# Reading a minibinder's interface with an archaeal dephospho-CoA kinase

The target is an archaeal dephospho-CoA kinase, the enzyme that completes coenzyme A synthesis. Its site combines charged helical surfaces with loops bearing hydrophobic side chains. The binder is a 66-residue minibinder that meets it with two helices.

Target sequence: MSNFLASIIIGLTGKNAAGKGTVARILSQNKFIYHSLSDSLRDELKVLGKDETRENLIDIGNKLRIEGGPSVLADKMISKLNSTGNHIVDSIRNPFEVNSLRENFPLNKFILISVDADARLRYDRLCSRGRIGDSDSWKSFVDQEKQEENNNDPNKQQLSKTMSMADYSIDNSGSLEDLESQVQKILSNL

Starting design: SMTIEERFESLLERLESAKRETLAELRAAIAAGDEAAVERLHRENMDVNEAIVSTKEARRRWRESQ

Backbone model:
């Protein structure tokens, strides 16, 4: 098998504050090269001289998808995933991105991992990051996530659908040692 | 005769068709165990994909300049 087909590409998807960053760090310690689909958004904002705000990232993402289609961020990443070494593709959020990566990297070269954690833990992590405003509460957080699950908004349902497509699931509700064990178990199956 | 918009669409249609053909050939080469063909076709697919991405970017910039 040539080096073109020897590499493994791990895609990461998951809920906010679930710990995808920690999973990515563990993989990087195992010599995976990190990429994020959001890199193209940040690069475009730099070219435009715009701040990297949530609003600007959403706006530029929408513009790119109007022109390039729903998988455009994955399509732009594909040429950067060279045949040497193992790669992480972080920030996968819709099924079209998953399908594009699977199609271009057949024979299970592309592996999707979903990362989730207990809602209370994710809430606590958001609070410690300053991401939850003064009027927010645990009840408000729970209600917002329930509304997002019941919302017919394609963008919100796209993440849930994307997570359901994962080849492996990681539960980051335990210790770092538990998380590392789950990652190593997945790697041993590849 | 063809507008610039129509030229972009025609080029993208041809590139998308080439990508579908290349992916079909890649799947066939994998099934046949033809490692040299697999390596070549994977590289070809990466090149076609980059051409599609670049053409879409050029079309976006052209549209924004109008």
């Amino acid at each position: 098998m040539s080096n073109f087909l020897a590499s493994i590409i791990i895609g990461l998807t998951g809920k906010n504050a679930a710990g995808k960053g920690t999973v990515a760090r563990i993989l990087s310690q195992n010599k995976f090269i990190y990429h994020s689909l959001s890199d193209s958004l940040r690069d475009e904002l730099k070219v435009l001289g715009k701040d990297e705000t949530r609003e600007n990232l959403i706006d530029i993402g929408n513009k790119l998808r109007i022109e390039g289609g729903p998988s455009v961020l994955a399509d732009k990443m594909i040429s950067k995933l060279n045949s040497t070494g193992n790669h992480i593709v972080d920030s996968i959020r819709n099924p079209f991105e998953v399908n594009s990566l699977r199609e271009n990297f057949p024979l299970n070269k592309f592996i999707l991992i979903s990362v989730d954690a207990d809602a209370r833990l994710r809430y606590d992590r958001l609070c410690s990051r300053g991401r939850i405003g003064d009027s927010d509460s645990w009840k408000s957080f729970v209600d917002q996530e329930k509304q997002e699950e019941n919302n017919n908004d394609p963008n919100k349902q796209q993440l849930s659908k994307t997570m359901s497509m994962a080849d492996y699931s990681i539960d980051n509700s335990g210790s770092l040692e538990d998380l590392e064990s789950q990652v190593q178990k997945i790697l041993s199956n590849l | 005769s063809m507008t610039i918009e129509e030229r972009f669409e025609s080029l993208l249609e041809r590139l998308e068709s080439a990508k579908r053909e290349t992916l079909a050939e890649l799947r066939a080469a994998i099934a046949a165990g033809d490692e040299a063909a697999v390596e070549r076709l994977h590289r070809e697919n990466m090149d076609v994909n980059e051409a599609i991405v670049s053409t879409k970017e050029a079309r976006r910039r052209w549209r924004e300049s109008q």

Every structure and outcome here is computed by prediction rather than measured in an assay. Each variant is built on, and compared with, the running best, initially the starting design. All changes are to the binder.

## E39R

Problem: Suppose we introduce E39R. What happens to binding?

Solution: Predicted binding stays put. E39, on the binder's second helix, rests against the target's S2, whereas arginine finds no lasting partner. That contact seems dispensable, and the starting design remains the running best.

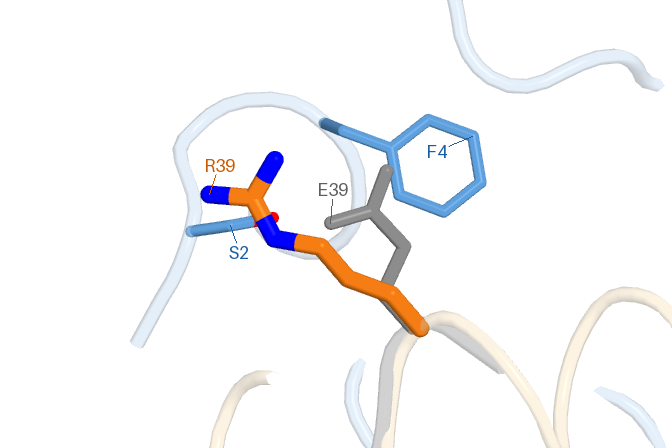
E39R near the target's S2 and F4, with the old side chain gray, the new one orange and target residues blue. Each close-up shows one of several predicted models, with close polar atoms joined by dashes; the description keeps to bonds found in a majority of the models.

## L23M/E57D

Problem: Characterise the effect of L23M/E57D on binding.

Solution: Neutral: predicted binding is essentially unaltered. On the first helix, methionine lies against the target's E103 as leucine did. On the second, aspartate keeps glutamate's salt bridge to the target's K76. Both changes preserve the chemistry, which may explain the tie; neither is kept.

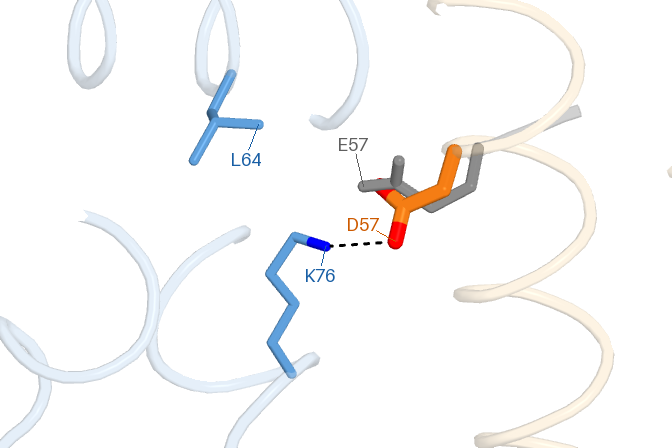
E57D with the target's L64 and K76.

## K19Q/E35K

Problem: Assume K19Q/E35K were introduced. Is binding predicted to drop?

Solution: Yes, steeply, and no reliable pose emerges. K19, on the first helix, had hydrogen-bonded to the target's N104, while E35, on the second, only grazed the target's M1. Shortening the lysine could cost that bond, but the charge reversal may also matter. The pair is discarded.

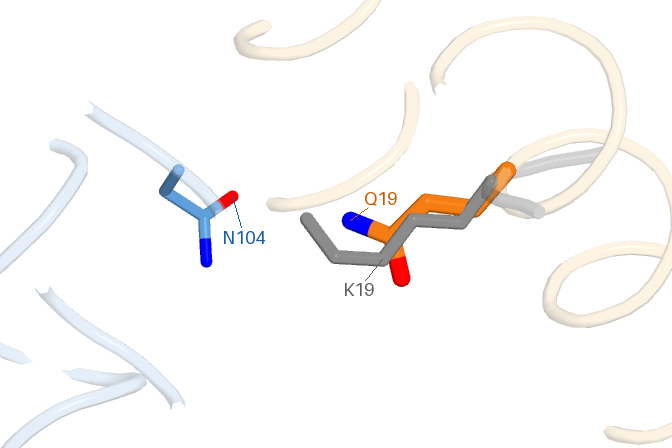
K19Q, laid onto the earlier design's pose, beside the target's N104.

## I30F/R60Q

Problem: Would I30F/R60Q bind weaker than the running best, or stronger?

Solution: Much weaker, by prediction, with no dependable placement. The binder's I30 had nestled against the target's P106 and L107. Its R60, on the second helix, had touched the target's L64 and E67 and formed a salt bridge with E44. Phenylalanine may crowd the loop, or glutamine may cover too little surface; this rejected pair cannot tell us which.

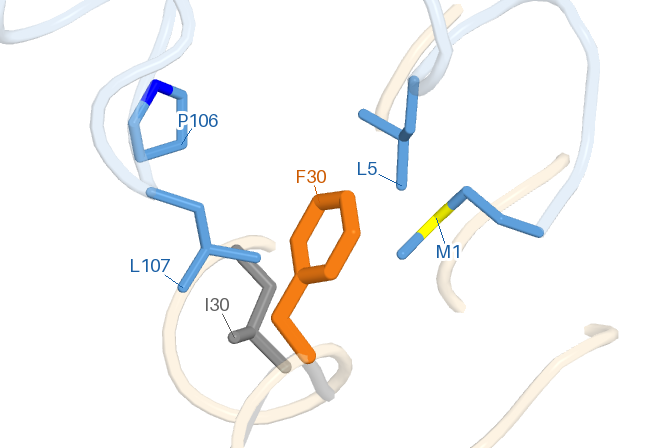
I30F, overlaid on the earlier pose, with the target's M1, L5, P106 and L107.

## H42S

Problem: Is the interaction likely to be reinforced by H42S?

Solution: No, it is predicted to be undermined. The binder's H42, on the second helix, contacts the target's F4 and F105. Serine reaches only F4, and the binder's M46 also loses the target's I78. Serine is probably too small for this aromatic patch, so histidine stays.

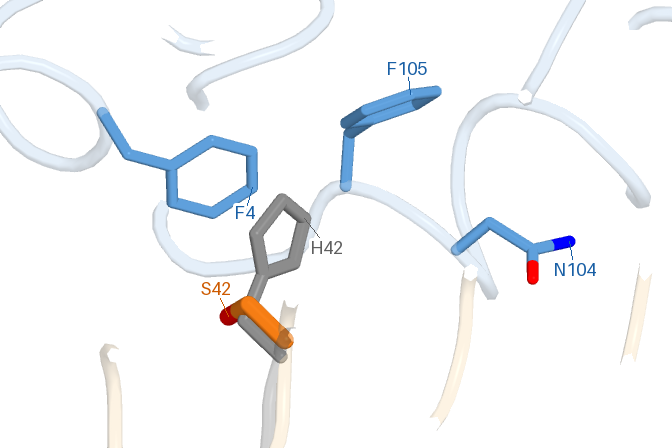
H42S with the target's F4, N104 and F105.

## R60F

Problem: Suppose we make R60F. What happens to binding?

Solution: Predicted binding increases, and this becomes the running best. Arginine's salt bridge to the target's E44 and backbone hydrogen bond to E67 disappear, but phenylalanine lies against the target's E44, I60, K63, L64 and E67. The ring probably suits a hydrophobic hollow formed by I60, L64 and the carbon stems of the charged residues. Nearby, the binder's R61 gains contact with the target's V47, and its E64 pairs with the target's K63.

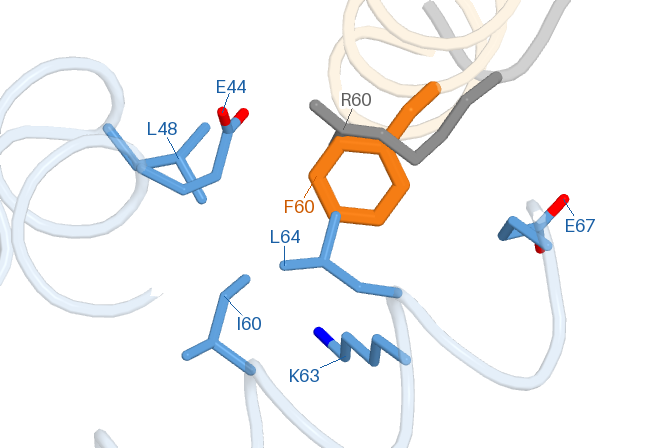
R60F among the target's E44, L48, I60, K63, L64 and E67.

## N45T

Problem: How would you characterise the effect of N45T?

Solution: Unfavourable: predicted binding suffers. N45, on the binder's second helix, hydrogen-bonds to the target's N104, which threonine hardly reaches. Though polar, the shorter, branched side chain seems unable to stand in for the amide. Asparagine is retained.

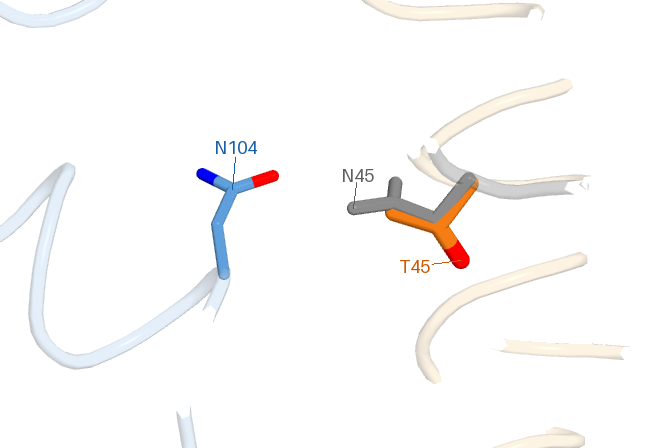
N45T beside the target's N104.

## H42Y/V53F

Problem: With H42Y/V53F, is binding predicted to drop?

Solution: Yes, sharply. Tyrosine keeps histidine's contacts with the target's F4 and F105 and adds L5, P106 and K109. Further along the second helix, valine touched the target's D75 and K76, but phenylalanine keeps only K76. The binder's N49 also loses its bond to the target's D75 backbone. The larger rings may unseat the helix, though neither can be blamed alone. Both are dropped.

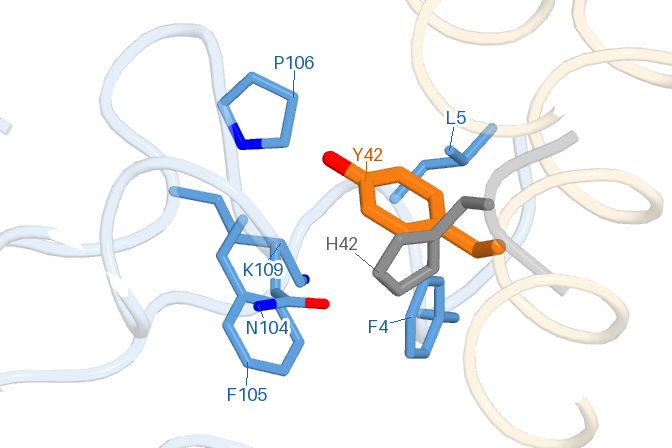
H42Y with the target's F4, L5, N104, F105, P106 and K109.

## E57H

Problem: Would E57H bind weaker than the running best, or stronger?

Solution: Probably neither; the predictions are roughly equal. The binder trades a salt bridge with the target's K76 for a hydrogen bond to E44. Its R61 loses the target's E44 and V47, while its R59 regains a salt bridge to E67. These exchanges plausibly cancel, and the running best stands.

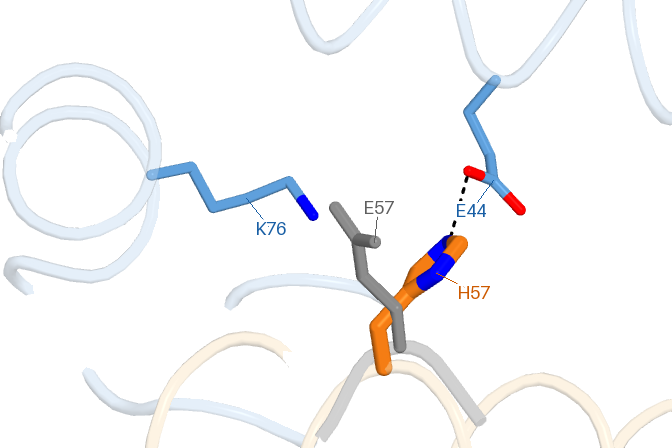
E57H with the target's E44 and K76.

## L26N

Problem: Is L26N likely to reinforce the interaction?

Solution: No, the prediction leaves it much as it is. L26, on the binder's first helix, leans on the target's P106, which asparagine merely brushes. This hydrophobic contact apparently contributes little. The change is not adopted.

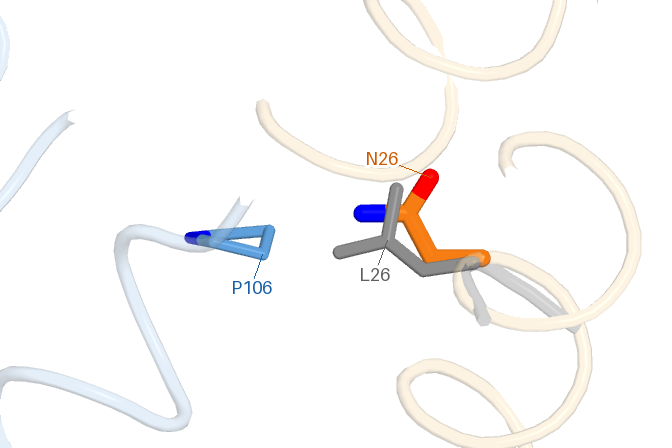
L26N beside the target's P106.

## E39V

Problem: Say we introduce E39V. What happens to binding?

Solution: Predicted binding holds steady, so the change is set aside. Valine gives up the contact with the target's S2 and finds no stable replacement. With acidic, basic and hydrophobic residues faring alike, position 39 looks peripheral.

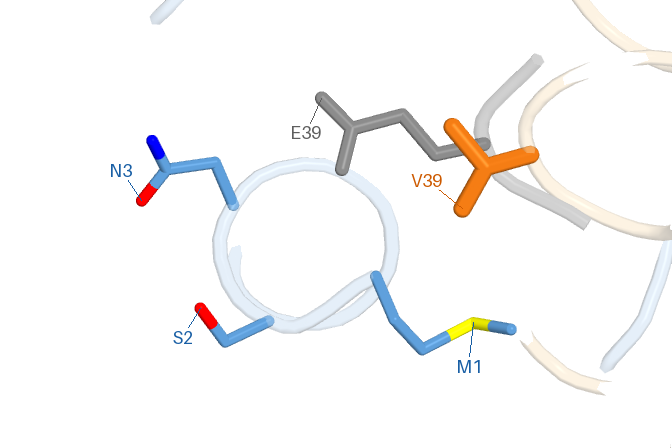
E39V near the target's M1, S2 and N3.

## E50D/E64Q

Problem: Characterise the effect of E50D/E64Q.

Solution: Neutral: predicted binding is about the same. On the binder's second helix, shortening E50 loses a hydrogen bond to the target's S79. Neutralising the binder's E64 replaces its salt bridge to the target's K63 with a contact to L48. Such polar bonds may gain little over bonding to water. Neither change is carried forward.

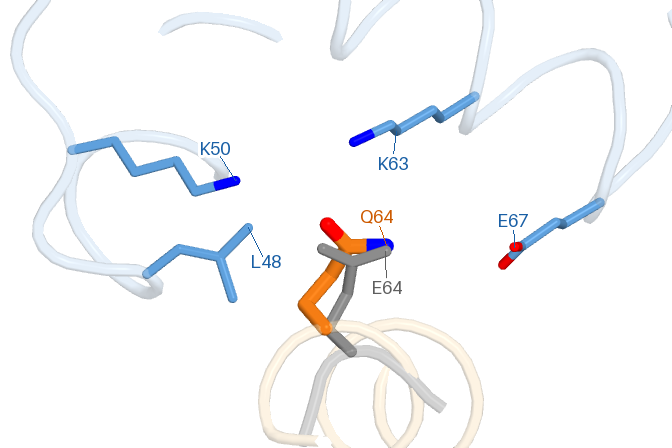
E64Q with the target's L48, K50, K63 and E67.

## N49Y

Problem: Assume N49Y were introduced. Is binding predicted to fall?

Solution: Yes, by a wide margin. N49, midway along the binder's second helix, bonds to the target's D75 backbone and touches I78. Tyrosine bonds to the target's D75 and S100 and lies against I78 and N104. These richer contacts do not explain the loss, although the long side chain may fit awkwardly. The variant is rejected.

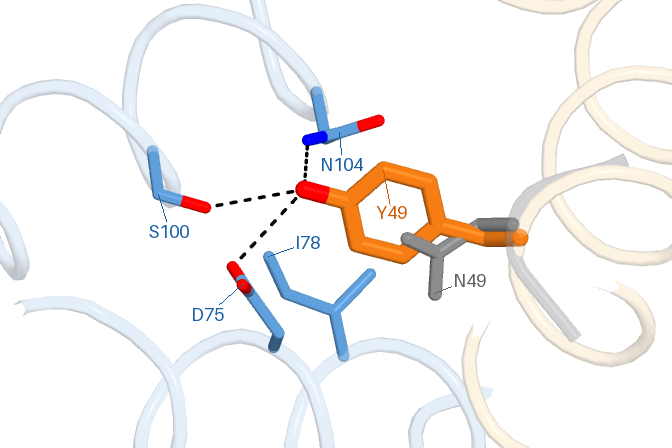
N49Y with the target's D75, I78, S100 and N104.

## L23H/R61M

Problem: Would L23H/R61M bind weaker than the running best, or stronger?

Solution: Far weaker, the prediction suggests, and no trustworthy pose is found. The binder's L23 had rested on the target's E103, while its R61 paired with E44 and touched V47. Those R61 contacts vanished harmlessly with E57H, so their loss alone seems an insufficient explanation. Neither change is isolated, and neither is kept.

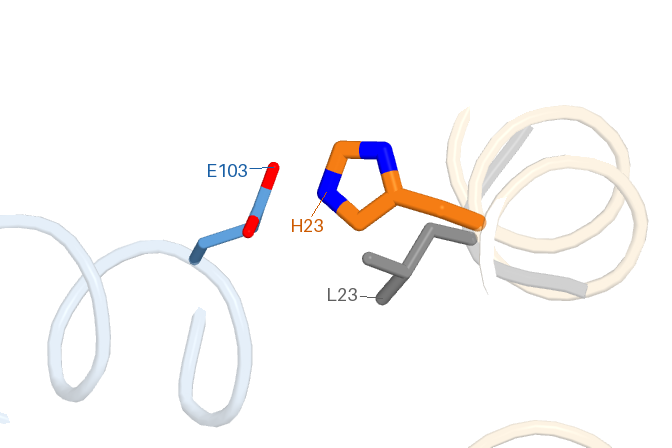
L23H, laid onto the earlier pose, beside the target's E103.

## M46A/V53F

Problem: Is the interaction likely to be reinforced by M46A/V53F?

Solution: No, it is predicted to be severely undermined, leaving the pose uncertain. The binder's M46 had spanned the target's I78, N82 and F105, a reach alanine lacks, and its V53 had sat against D75 and K76. V53F has now appeared in two heavy losses, which is suspicious, but never alone. The running best is unchanged.

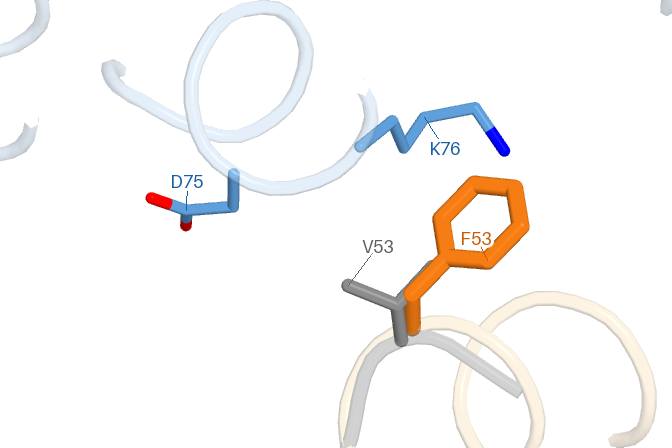
V53F, overlaid on the earlier pose, with the target's D75 and K76.

## N45A

Problem: Suppose we make N45A. What happens to binding?

Solution: Predicted binding decreases greatly, and no convincing complex forms. Alanine's methyl group cannot make asparagine's hydrogen bond to the target's N104. Together with N45T, this suggests that the bond helps anchor the binder. N45 stays.

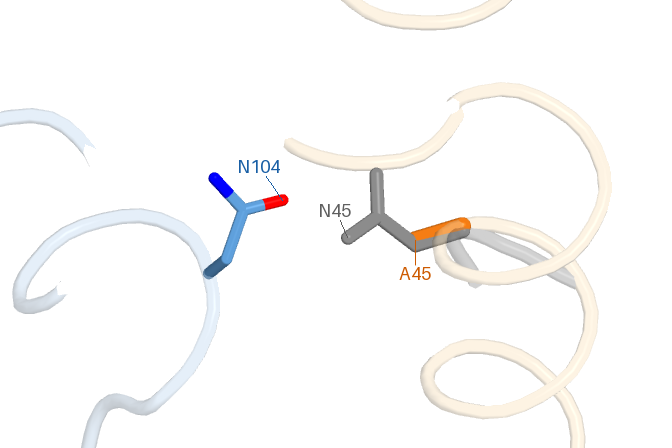
N45A, laid onto the earlier pose, beside the target's N104.

## R27Y/N49H

Problem: How would you characterise the effect of R27Y/N49H?

Solution: Favourable: predicted binding improves, giving a new running best. On the binder's first helix, R27 scarcely met the target's E103; tyrosine bonds to that residue's backbone and lies against P106. At position 49, histidine retains the bond to the target's D75 backbone and the I78 contact, and adds close contact with D75 and S79. Unlike the longer tyrosine tried there, it may add surface while preserving asparagine's role. The two changes share the credit.

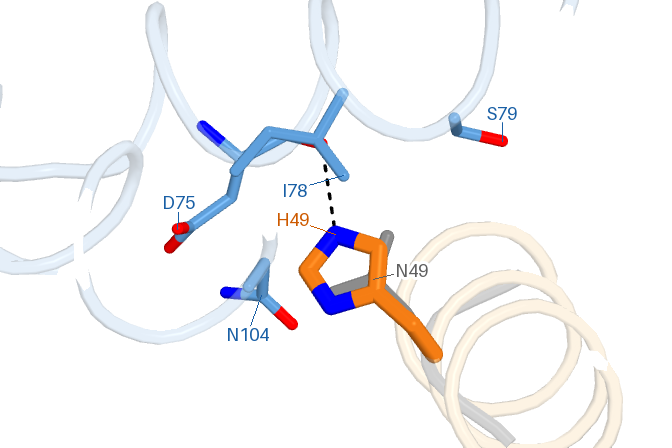
N49H with the target's D75, I78, S79 and N104.

## N45Y

Problem: With N45Y, is binding predicted to drop?

Solution: Yes, heavily. Tyrosine touches the target's N104 but lacks asparagine's hydrogen bond. The binder's K19 also loses its bond to N104, and its Y27 loses its bond to the target's E103 backbone. The ring seems to disturb the surrounding polar network, and it is not kept.

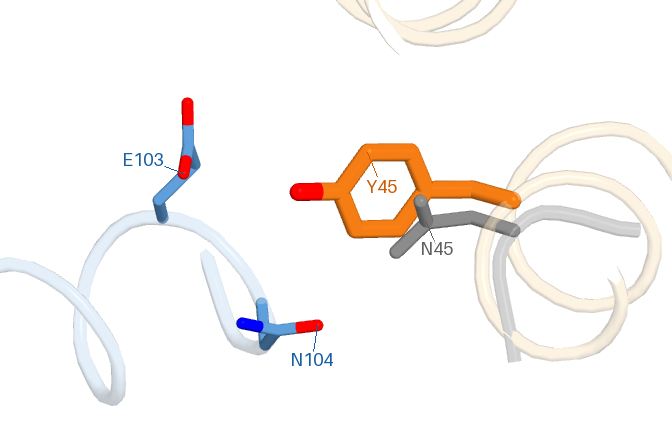
N45Y with the target's E103 and N104.

## What this target wants from a binder

The overall best carries R27Y/N49H/R60F. It is predicted to bind far better than the starting design, with a confidently modelled interface.

Final design: SMTIEERFESLLERLESAKRETLAELYAAIAAGDEAAVERLHRENMDVHEAIVSTKEARFRWRESQ

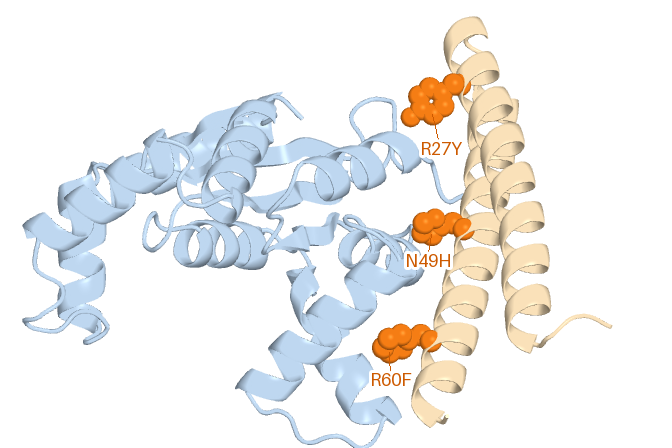
The final complex, with the target pale blue, the binder pale orange and side chains that differ from the start as orange spheres.

The predictions favour asparagine at binder position 45, hydrogen-bonded to the target's N104, and phenylalanine at 60, against the target's I60 and L64. They favour histidine over serine at 42, beside the target's F4 and F105. As a pair, they favour tyrosine at 27, against the target's E103 and P106, and histidine at 49, bonded to its D75 backbone.

The binder's K19, hydrophobic L23, I30 and M46, and compact V53 are prudent to keep, though all were changed only in pairs. Binder positions 26, 39 and 57 look tolerant, and 50 and 64 accept conservative changes together.

The predictions argue against threonine, alanine or tyrosine at 45, tyrosine at 49 and, less certainly, phenylalanine at 53. Added contacts alone do not foretell a gain: this target appears to reward rings that fit its surface while leaving the hydrogen bonds to N104 and the D75 backbone intact.